Researcher: Let's start with the surface the binder covers. The target is a DUF3876 domain-containing protein from Bacteroides, and the binder is an antibody Fv sitting on a face built from strands and the loops joining them. What is that face like?

Target sequence: MKANRRFPVRNICGSWKSNLHSPPVQVFHDGRNFCLAIIYHPDTVIVNKIQQTGRGVSVDLFGEILLGYDEEKDILYLSTEGEYVRTDEL
Starting binder, HC then LC: VH: QVHLQQSGAELLRPGTSVKMSCKASGYTFTNATDGWTKQRPGHGLEWIGDINFFFDFANYNEKFKGKATLTADKSSSTAYMQFSSLTSEDSAIYYCARIRYSLSTGRIFEYWGQGTSVTVSS VL: DIILTQDELSNPVTSGESVSISCRSSKSLLHYNGKNLLNWFLQRPGQSPQLLIYLASNRFSGVSDRFSGSGSGTDFTLEISRVKAEDVGVYYCQQSLSLPPTFGGGTKLEIK

Structure prediction before any mutation:
Amino acid sequence: MKANRRFPVRNICGSWKSNLHSPPVQVFHDGRNFCLAIIYHPDTVIVNKIQQTGRGVSVDLFGEILLGYDEEKDILYLSTEGEYVRTDEL
Amino acid sequence: QVHLQQSGAELLRPGTSVKMSCKASGYTFTNATDGWTKQRPGHGLEWIGDINFFFDFANYNEKFKGKATLTADKSSSTAYMQFSSLTSEDSAIYYCARIRYSLSTGRIFEYWGQGTSVTVSS
Amino acid sequence: DIILTQDELSNPVTSGESVSISCRSSKSLLHYNGKNLLNWFLQRPGQSPQLLIYLASNRFSGVSDRFSGSGSGTDFTLEISRVKAEDVGVYYCQQSLSLPPTFGGGTKLEIK
Repeated sequence: MKANRRFPVRNICGSWKSNLHSPPVQVFHDGRNFCLAIIYHPDTVIVNKIQQTGRGVSVDLFGEILLGYDEEKDILYLSTEGEYVRTDEL
Repeated sequence: QVHLQQSGAELLRPGTSVKMSCKASGYTFTNATDGWTKQRPGHGLEWIGDINFFFDFANYNEKFKGKATLTADKSSSTAYMQFSSLTSEDSAIYYCARIRYSLSTGRIFEYWGQGTSVTVSS
Repeated sequence: DIILTQDELSNPVTSGESVSISCRSSKSLLHYNGKNLLNWFLQRPGQSPQLLIYLASNRFSGVSDRFSGSGSGTDFTLEISRVKAEDVGVYYCQQSLSLPPTFGGGTKLEIK
């Protein structure tokens, strides 16, 4: 597995579905910050800012969640949820 | 089914450090998280922190930042916890646990090691 | 930090009876997904804790159906039917909603 912990966050913008039954996520820029949205249900979406620190790319969702990205395979990783593949259909 | 085997009891002097281990066997998943708890008589259970083997990334209870250092060795399926600057308040039983950790459940401590007794004496 | 409060049982329990153990949380444990993030453990004398119930009401693998969990929000109950000698120990609740995860102070079960 070749997931980088440091990468340009713009490269992970888009919609992502889990291979492991985790809620889908979306990554977007709101004009000021890159954000990650967790979609528990169509009417229950939780959003927070993505942080870029010396420890890598992360988001605070009930504790710090580290993001990884495999650019060659286009796979997003969340430390708690595992692998996500990019999708056009959410 | 996961079995967690912890290192043996430690008798240590104040001001020294200790490094404990927790080796997993049985069914193990590479994206695993192992956590550590402290139990003193009459004080219940306290979460110290946990470490994800895949990302080699630790989260810590603020109370233990600077005190505890968590590391992991994927090749041996072993997690380590090091305590520095030991005092008598560090005398406790320390458990490792395999944690099911997700954005939908939080931390669930599913399988526990047998504990490592640490005694800090003058 | 979320504080979990567990009451003491007033008397040892007679073998074969049922017992209820309470856990109260300083904040609601209801997650955005509609589940209550409260777990129960048993620590038998001289042993490490073992998971009994997760997400308020689900029995963990291999746990006897004599154990059941219920409750929501801030108030939770562990029920133990037909109490046996092997049930002796300390029962802990634990919340997994917030960081740090925290444990209740424990409820000691004794059999007379």

Modeller: Largely greasy, with aromatic and aliphatic side chains, some threonines and serines, a few charges, and stretches of exposed backbone. Residues are numbered straight along each chain. In the starting design, HC F55 lies against the target's R5, L66, G68, Y77 and S79, and its backbone hydrogen-bonds to R5. HC F57 covers target R55, E64 and L66, while HC L103 sits among target I38, L61, I65 and E81. LC H31 and Y32 cover target Y40 and F62. Everything said here about structure or binding is a plausible guess from a structure prediction model; none of it is measured.

Researcher: The first candidate is LC Y32P. Y32 rests against target Y40, I46 and F62. In the computational model, does the edit tighten or loosen the complex?

Modeller: It is predicted to tighten it, so P32 joins the best design so far. P32 touches only target I46, while neighbouring LC N33 picks up Y40. The contacts don't explain the gain; proline's stiffness may help the loop, but that is an inference.

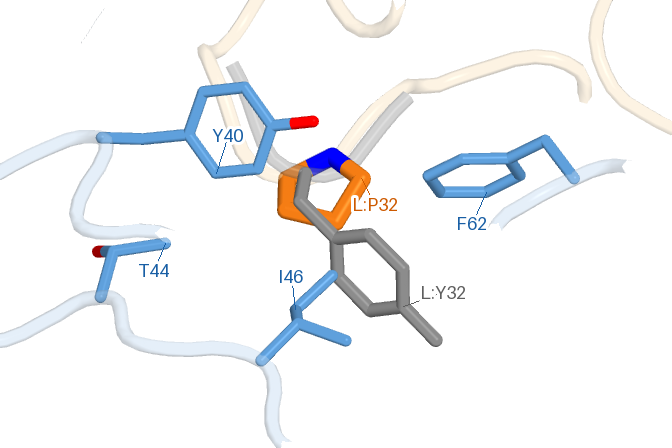
LC Y32P, with the old side chain gray, the new one orange, and target Y40, T44, I46 and F62 blue. Throughout, dashed lines are the polar contacts of just the one model drawn; the text counts only contacts that most of the models share.

Researcher: Next, LC L99T. L99 only brushes target G63. True or false: this edit makes the binder a weaker binder of the target?

Modeller: False; it is predicted to become a stronger binder, and T99 is carried forward. The T99 side chain hydrogen-bonds to the backbone of target F62, and HC F55 regains contact with target Y77. Probably a small polar residue suits this exposed backbone better than a bulky greasy one.

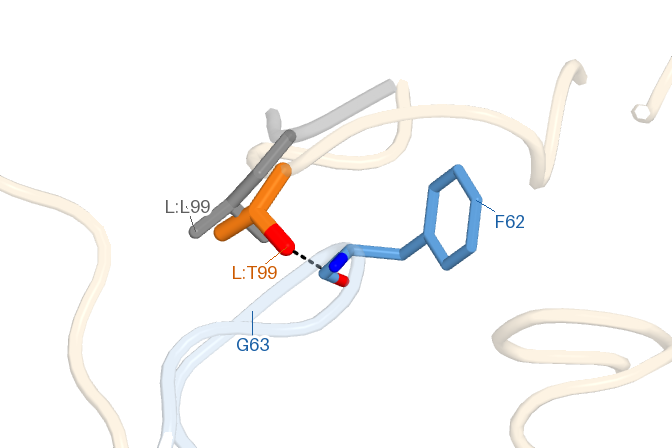
LC L99T beside target F62 and G63.

Researcher: Now HC Y101I. Y101 leans on target T80. If the binder carried this edit, would its binding get stronger?

Modeller: No, the predicted binding stays about the same, and Y101 remains. I101 still rests on target T80, so a smaller greasy side chain seems able to fill the same role.

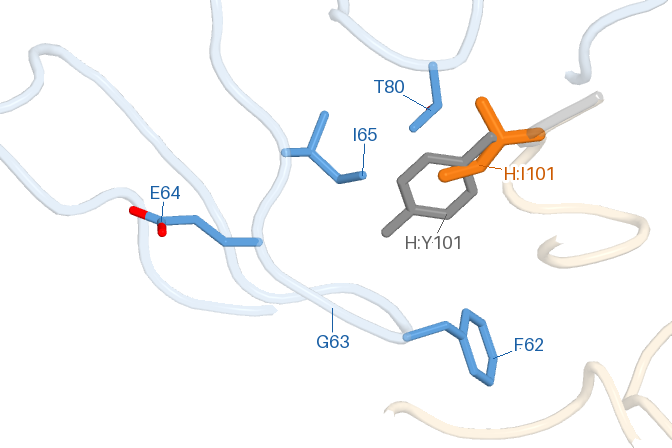
HC Y101I, with target F62, G63, E64, I65 and T80.

Researcher: Take LC H31I. H31 contacts target Y40 and F62. Does this edit tighten or loosen the modelled complex?

Modeller: It is expected to loosen it, so H31 stays. I31 keeps target F62 but loses Y40. LC T99 also gives up its hydrogen bond to the F62 backbone, although HC Y101 gains one there. Isoleucine lacks the flat aromatic ring that can lie against Y40, which may be part of the cost.

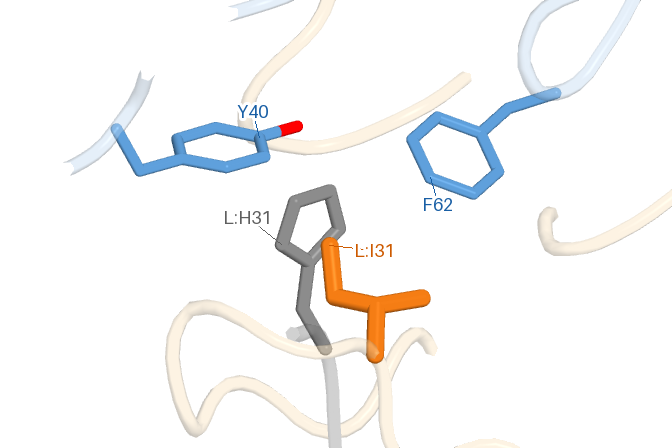
LC H31I, with target Y40 and F62.

Researcher: And LC H31F, at the same position, with the same starting contacts to target Y40 and F62? True or false: it makes the binder a weaker one?

Modeller: False; the model predicts stronger binding, and F31 enters the best design so far. F31 holds target Y40 and F62 and adds I46 and L61. On HC, the side chains of Y101 and R107 now hydrogen-bond to the F62 backbone, and that of N59 to the E64 backbone, while L103 loses L61 and I65. A ring that is also greasy seems to suit this patch.

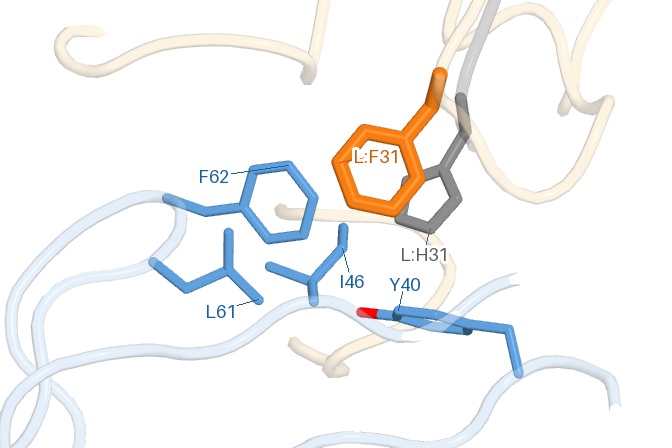
LC H31F among target Y40, I46, L61 and F62.

Researcher: The next candidate carries two edits, HC T33R and HC G106P. T33 makes no steady contact with the target, and G106 only grazes target F62. Would binding get stronger?

Modeller: No, it is predicted to weaken greatly, and neither edit is kept. The model finds no placement it trusts, so there are no new contacts to read. With both edits present, the loss can't be assigned to either.

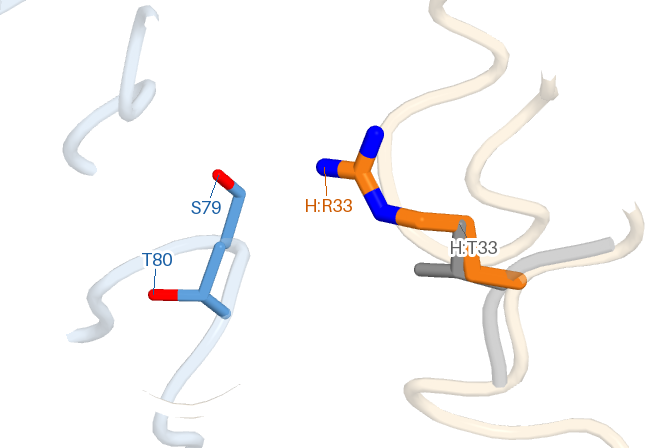
HC T33R, with target S79 and T80.

Researcher: Then HC G106P alone, replacing the glycine that grazes target F62. Does it tighten or loosen the complex?

Modeller: It loosens the modelled complex by a large margin, so G106 stays. P106 does gain a contact with target F62, so the contacts don't account for the loss. Swapping flexible glycine for rigid proline may strain the loop. The previous pair could have failed through this edit alone, which leaves T33R unjudged.

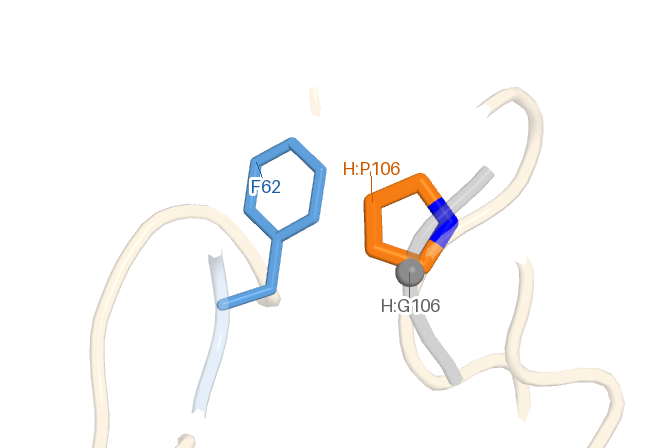
HC G106P beside target F62.

Researcher: What about HC Y101H? Y101 now leans on target T80 and hydrogen-bonds through its side chain to the F62 backbone. True or false: the edit gives a weaker binder?

Modeller: False; its predicted binding barely shifts, and Y101 stays. H101 reproduces both contacts, as a smaller polar ring plausibly can.

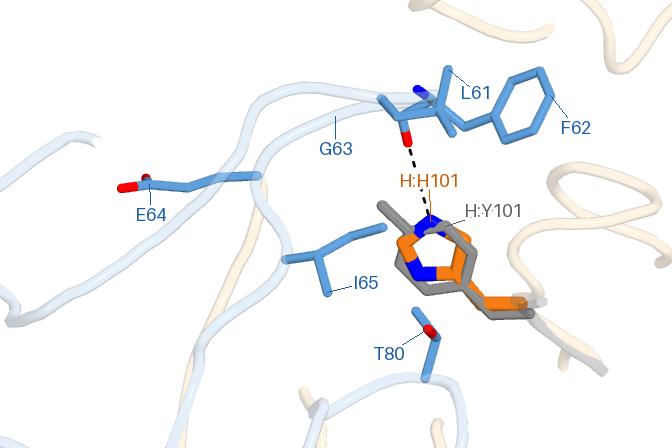
HC Y101H, with target L61, F62, G63, E64, I65 and T80.

Researcher: Now HC Y101H and HC G106P together. Y101 has the contacts just described, and G106 still only grazes target F62. Would this pair make binding stronger?

Modeller: Yes, stronger binding is predicted, and both edits are carried forward. H101 keeps target T80 but drops the hydrogen bond to F62, while P106 lies against F62. Elsewhere, HC N59 gains G63, HC L103 gains Y40, and LC F31 loses I46. Y101H alone is neutral and G106P alone is very costly, so the benefit belongs to the combination. Perhaps histidine gives the stiffened loop room, but the contacts don't prove it.

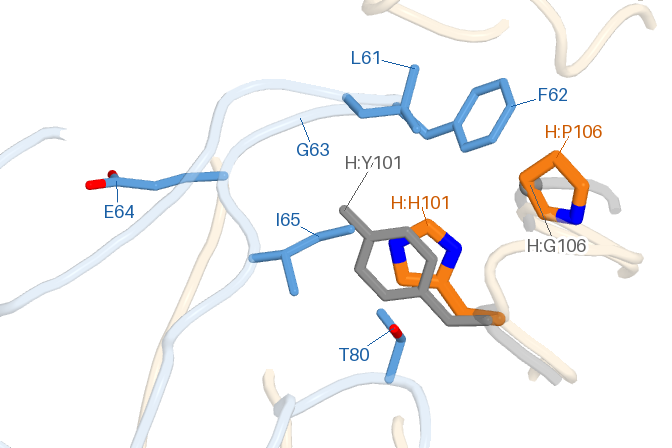
HC Y101H and G106P, with target L61, F62, G63, E64, I65 and T80.

Researcher: Another pair: HC N59H and HC S102P. N59 touches target G63 and E64, and its side chain hydrogen-bonds to the E64 backbone. S102 merely skims target F62, T80 and E81. Tighter or looser?

Modeller: Much looser, by the model's prediction, so N59 and S102 stay. No reliable placement emerges for the edited binder. Losing the asparagine's hydrogen bond or stiffening the loop with proline could each contribute, but this candidate can't separate them.

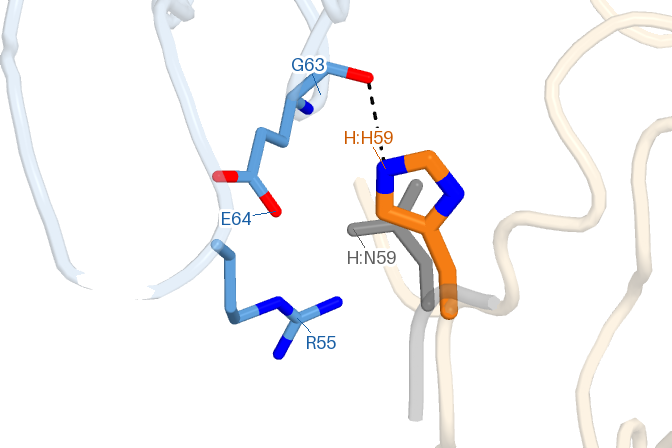
HC N59H, with target R55, G63 and E64.

Researcher: Consider HC F55S. F55 covers target R5, L66, Y77 and S79, with a backbone hydrogen bond to R5. True or false: the edit makes a weaker binder?

Modeller: True; it is predicted to be much weaker, and F55 stays. S55 touches only target L66, and the backbone bond to R5 disappears. HC N52 and A58 also lose their hydrogen bonds to S79 and R55. As a single edit, this points to F55 itself: serine is probably too small and polar to replace that broad greasy ring.

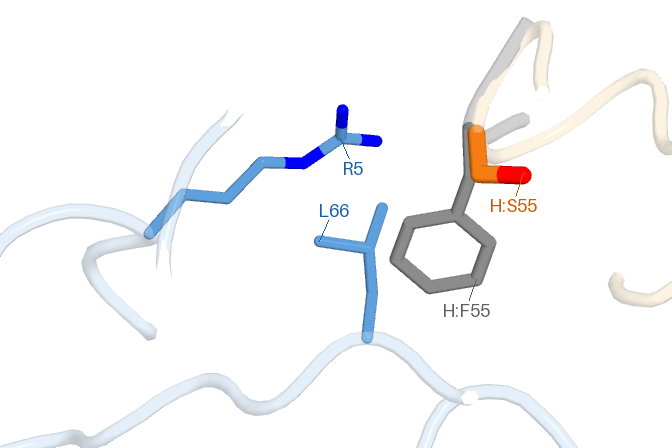
HC F55S, with the old binder laid onto the new pose, and target R5 and L66.

Researcher: Next come HC L103R and LC L97M together. L103 sits against target P23, I38, Y40 and E81, with backbone hydrogen bonds to Y40 and E81. LC L97 hardly meets target F62. Would binding get stronger?

Modeller: No, a severe weakening is predicted, and both leucines stay. The model has no dependable pose to offer. Putting a charged arginine where leucine meets a mostly greasy surface is the likelier problem, but LC L97M is never separated from it here.

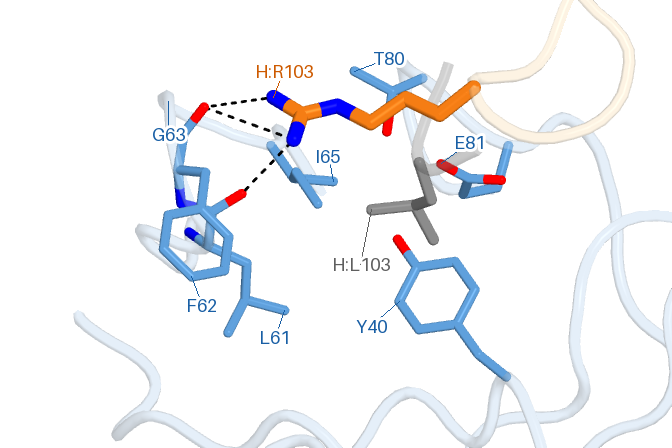
HC L103R, with target Y40, L61, F62, G63, I65, T80 and E81.

Researcher: How about HC F57Y? F57 lies over target R55, E64 and L66. Does the edit tighten or loosen the complex?

Modeller: Neither; the modelled complex is about as strong as before, and F57 stays. Y57 keeps target L66, adds S79, and hydrogen-bonds to S79 and to the E64 backbone, but no longer covers R55. The ring is retained, and the new polar contacts may simply offset what is lost.

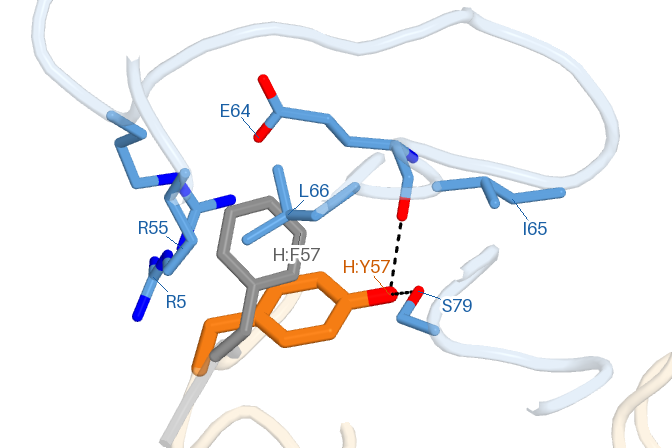
HC F57Y, with target R5, R55, E64, I65, L66 and S79.

Researcher: Then HC F55T with HC N59K. F55 still covers target R5, L66, Y77 and S79 and bonds to R5 through its backbone; N59 still holds G63 and E64. True or false: a weaker binder?

Modeller: True, and much weaker by prediction, so F55 and N59 stay. T55 reaches only target L66. K59 forms a salt bridge with target D60, yet that doesn't rescue the design. Losing the aromatic ring at 55 fits the serine result, though the share due to N59K is unknown.

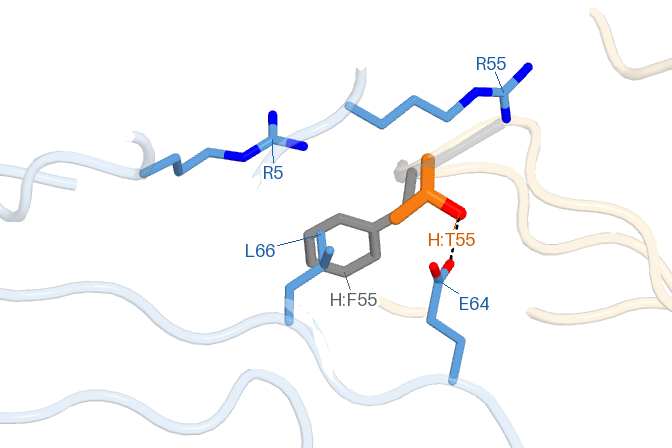
HC F55T, with the old binder laid onto the new pose, and target R5, R55, E64 and L66.

Researcher: Try HC S102A. S102 just skims target F62, T80 and E81. Would the binding get stronger?

Modeller: No, it is expected to stay about the same, and S102 remains. A102 lightly meets target T80 and E81. The serine's hydroxyl seems to contribute little.

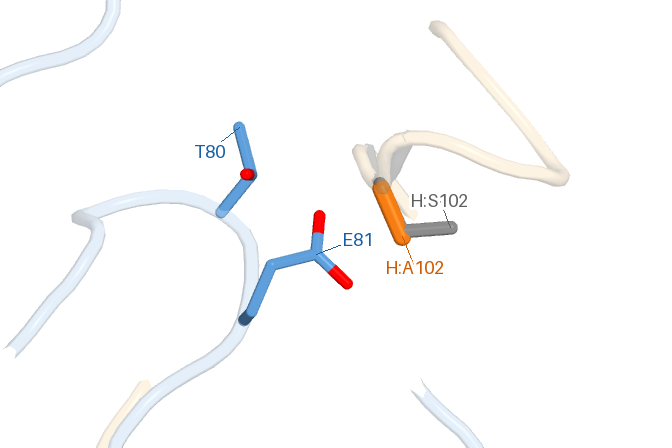
HC S102A, with target T80 and E81.

Researcher: Back to position 57 with HC F57D, replacing the ring over target R55, E64 and L66. Tighter or looser?

Modeller: Far looser, the model predicts, so F57 stays. The edited binder has no pose worth trusting. Aspartate removes the greasy ring and brings a negative charge towards target E64, a likely reason for the loss.

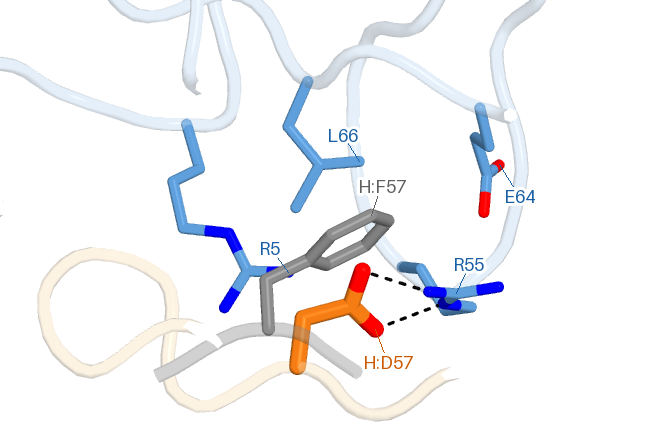
HC F57D, with target R5, R55, E64 and L66.

Researcher: And HC H101K? H101 leans on target T80. True or false: this edit makes the binder weaker?

Modeller: True; a large loss is predicted, and H101 stays. The model can't settle on a pose, so contacts don't explain it. Lysine's long, charged chain may simply suit this spot poorly.

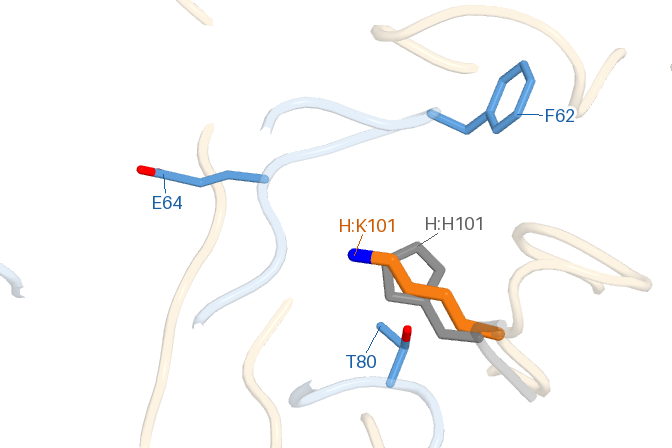
HC H101K, with target F62, E64 and T80.

Researcher: Now LC T99S. T99 touches target G63 and its side chain hydrogen-bonds to the G63 backbone. Would the edit strengthen binding?

Modeller: No, predicted binding stays about the same, and T99 remains. S99 only grazes target F62 and G63, and HC N59 lets go of G63. Serine is also small and polar, which may be why the change is tolerated.

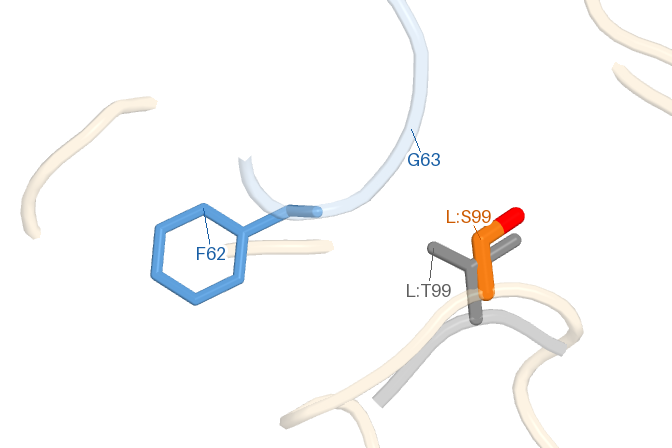
LC T99S, with target F62 and G63.

Researcher: Which design finishes as the best overall?

Modeller: The one carrying LC Y32P, L99T and H31F with HC Y101H and G106P. It is predicted to bind far better than the starting design, with a confidently modelled interface.

Final binder, HC then LC: VH: QVHLQQSGAELLRPGTSVKMSCKASGYTFTNATDGWTKQRPGHGLEWIGDINFFFDFANYNEKFKGKATLTADKSSSTAYMQFSSLTSEDSAIYYCARIRHSLSTPRIFEYWGQGTSVTVSS VL: DIILTQDELSNPVTSGESVSISCRSSKSLLFPNGKNLLNWFLQRPGQSPQLLIYLASNRFSGVSDRFSGSGSGTDFTLEISRVKAEDVGVYYCQQSLSTPPTFGGGTKLEIK

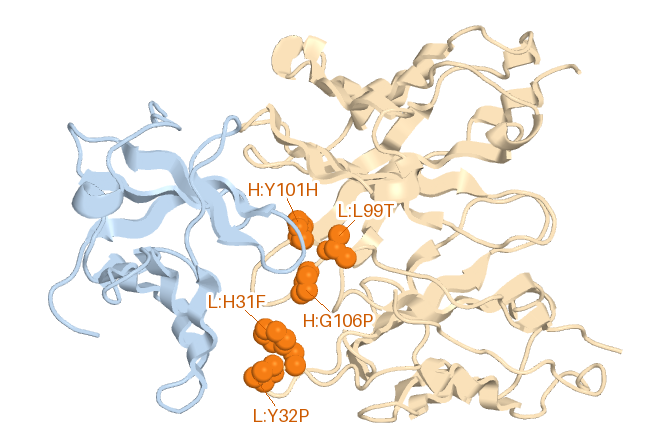
The whole final complex, with the target pale blue, the binder pale orange, and side chains that differ from the start as orange spheres.

Researcher: So what does this target want from a binder?

Modeller: The predictions favor a greasy, aromatic core framed by small polar contacts. HC 55 wants phenylalanine over target R5, L66 and Y77; serine fails there alone, and threonine fails alongside N59K. HC 57 wants an aromatic ring, F or Y, and not an acid near target E64. HC L103 looks best left greasy, though arginine is tested only with a second edit. HC N59 is worth keeping for its bond to the E64 backbone, with the same caution about its replacements.

On LC, position 31 favors phenylalanine against target Y40 and F62 over histidine, and isoleucine does worse still. Proline suits 32, and a small polar residue suits 99, near the F62 and G63 backbone.

HC 101 accepts Y, I or H, but not lysine in the one background tested. Proline at HC 106 is favored only with H101 and is costly with Y101, so those two positions need to be chosen together. HC 102 tolerates alanine; proline there appears only in a failed pair. Above all, the predictions advise against putting charge into the greasy centre or trimming its aromatic rings.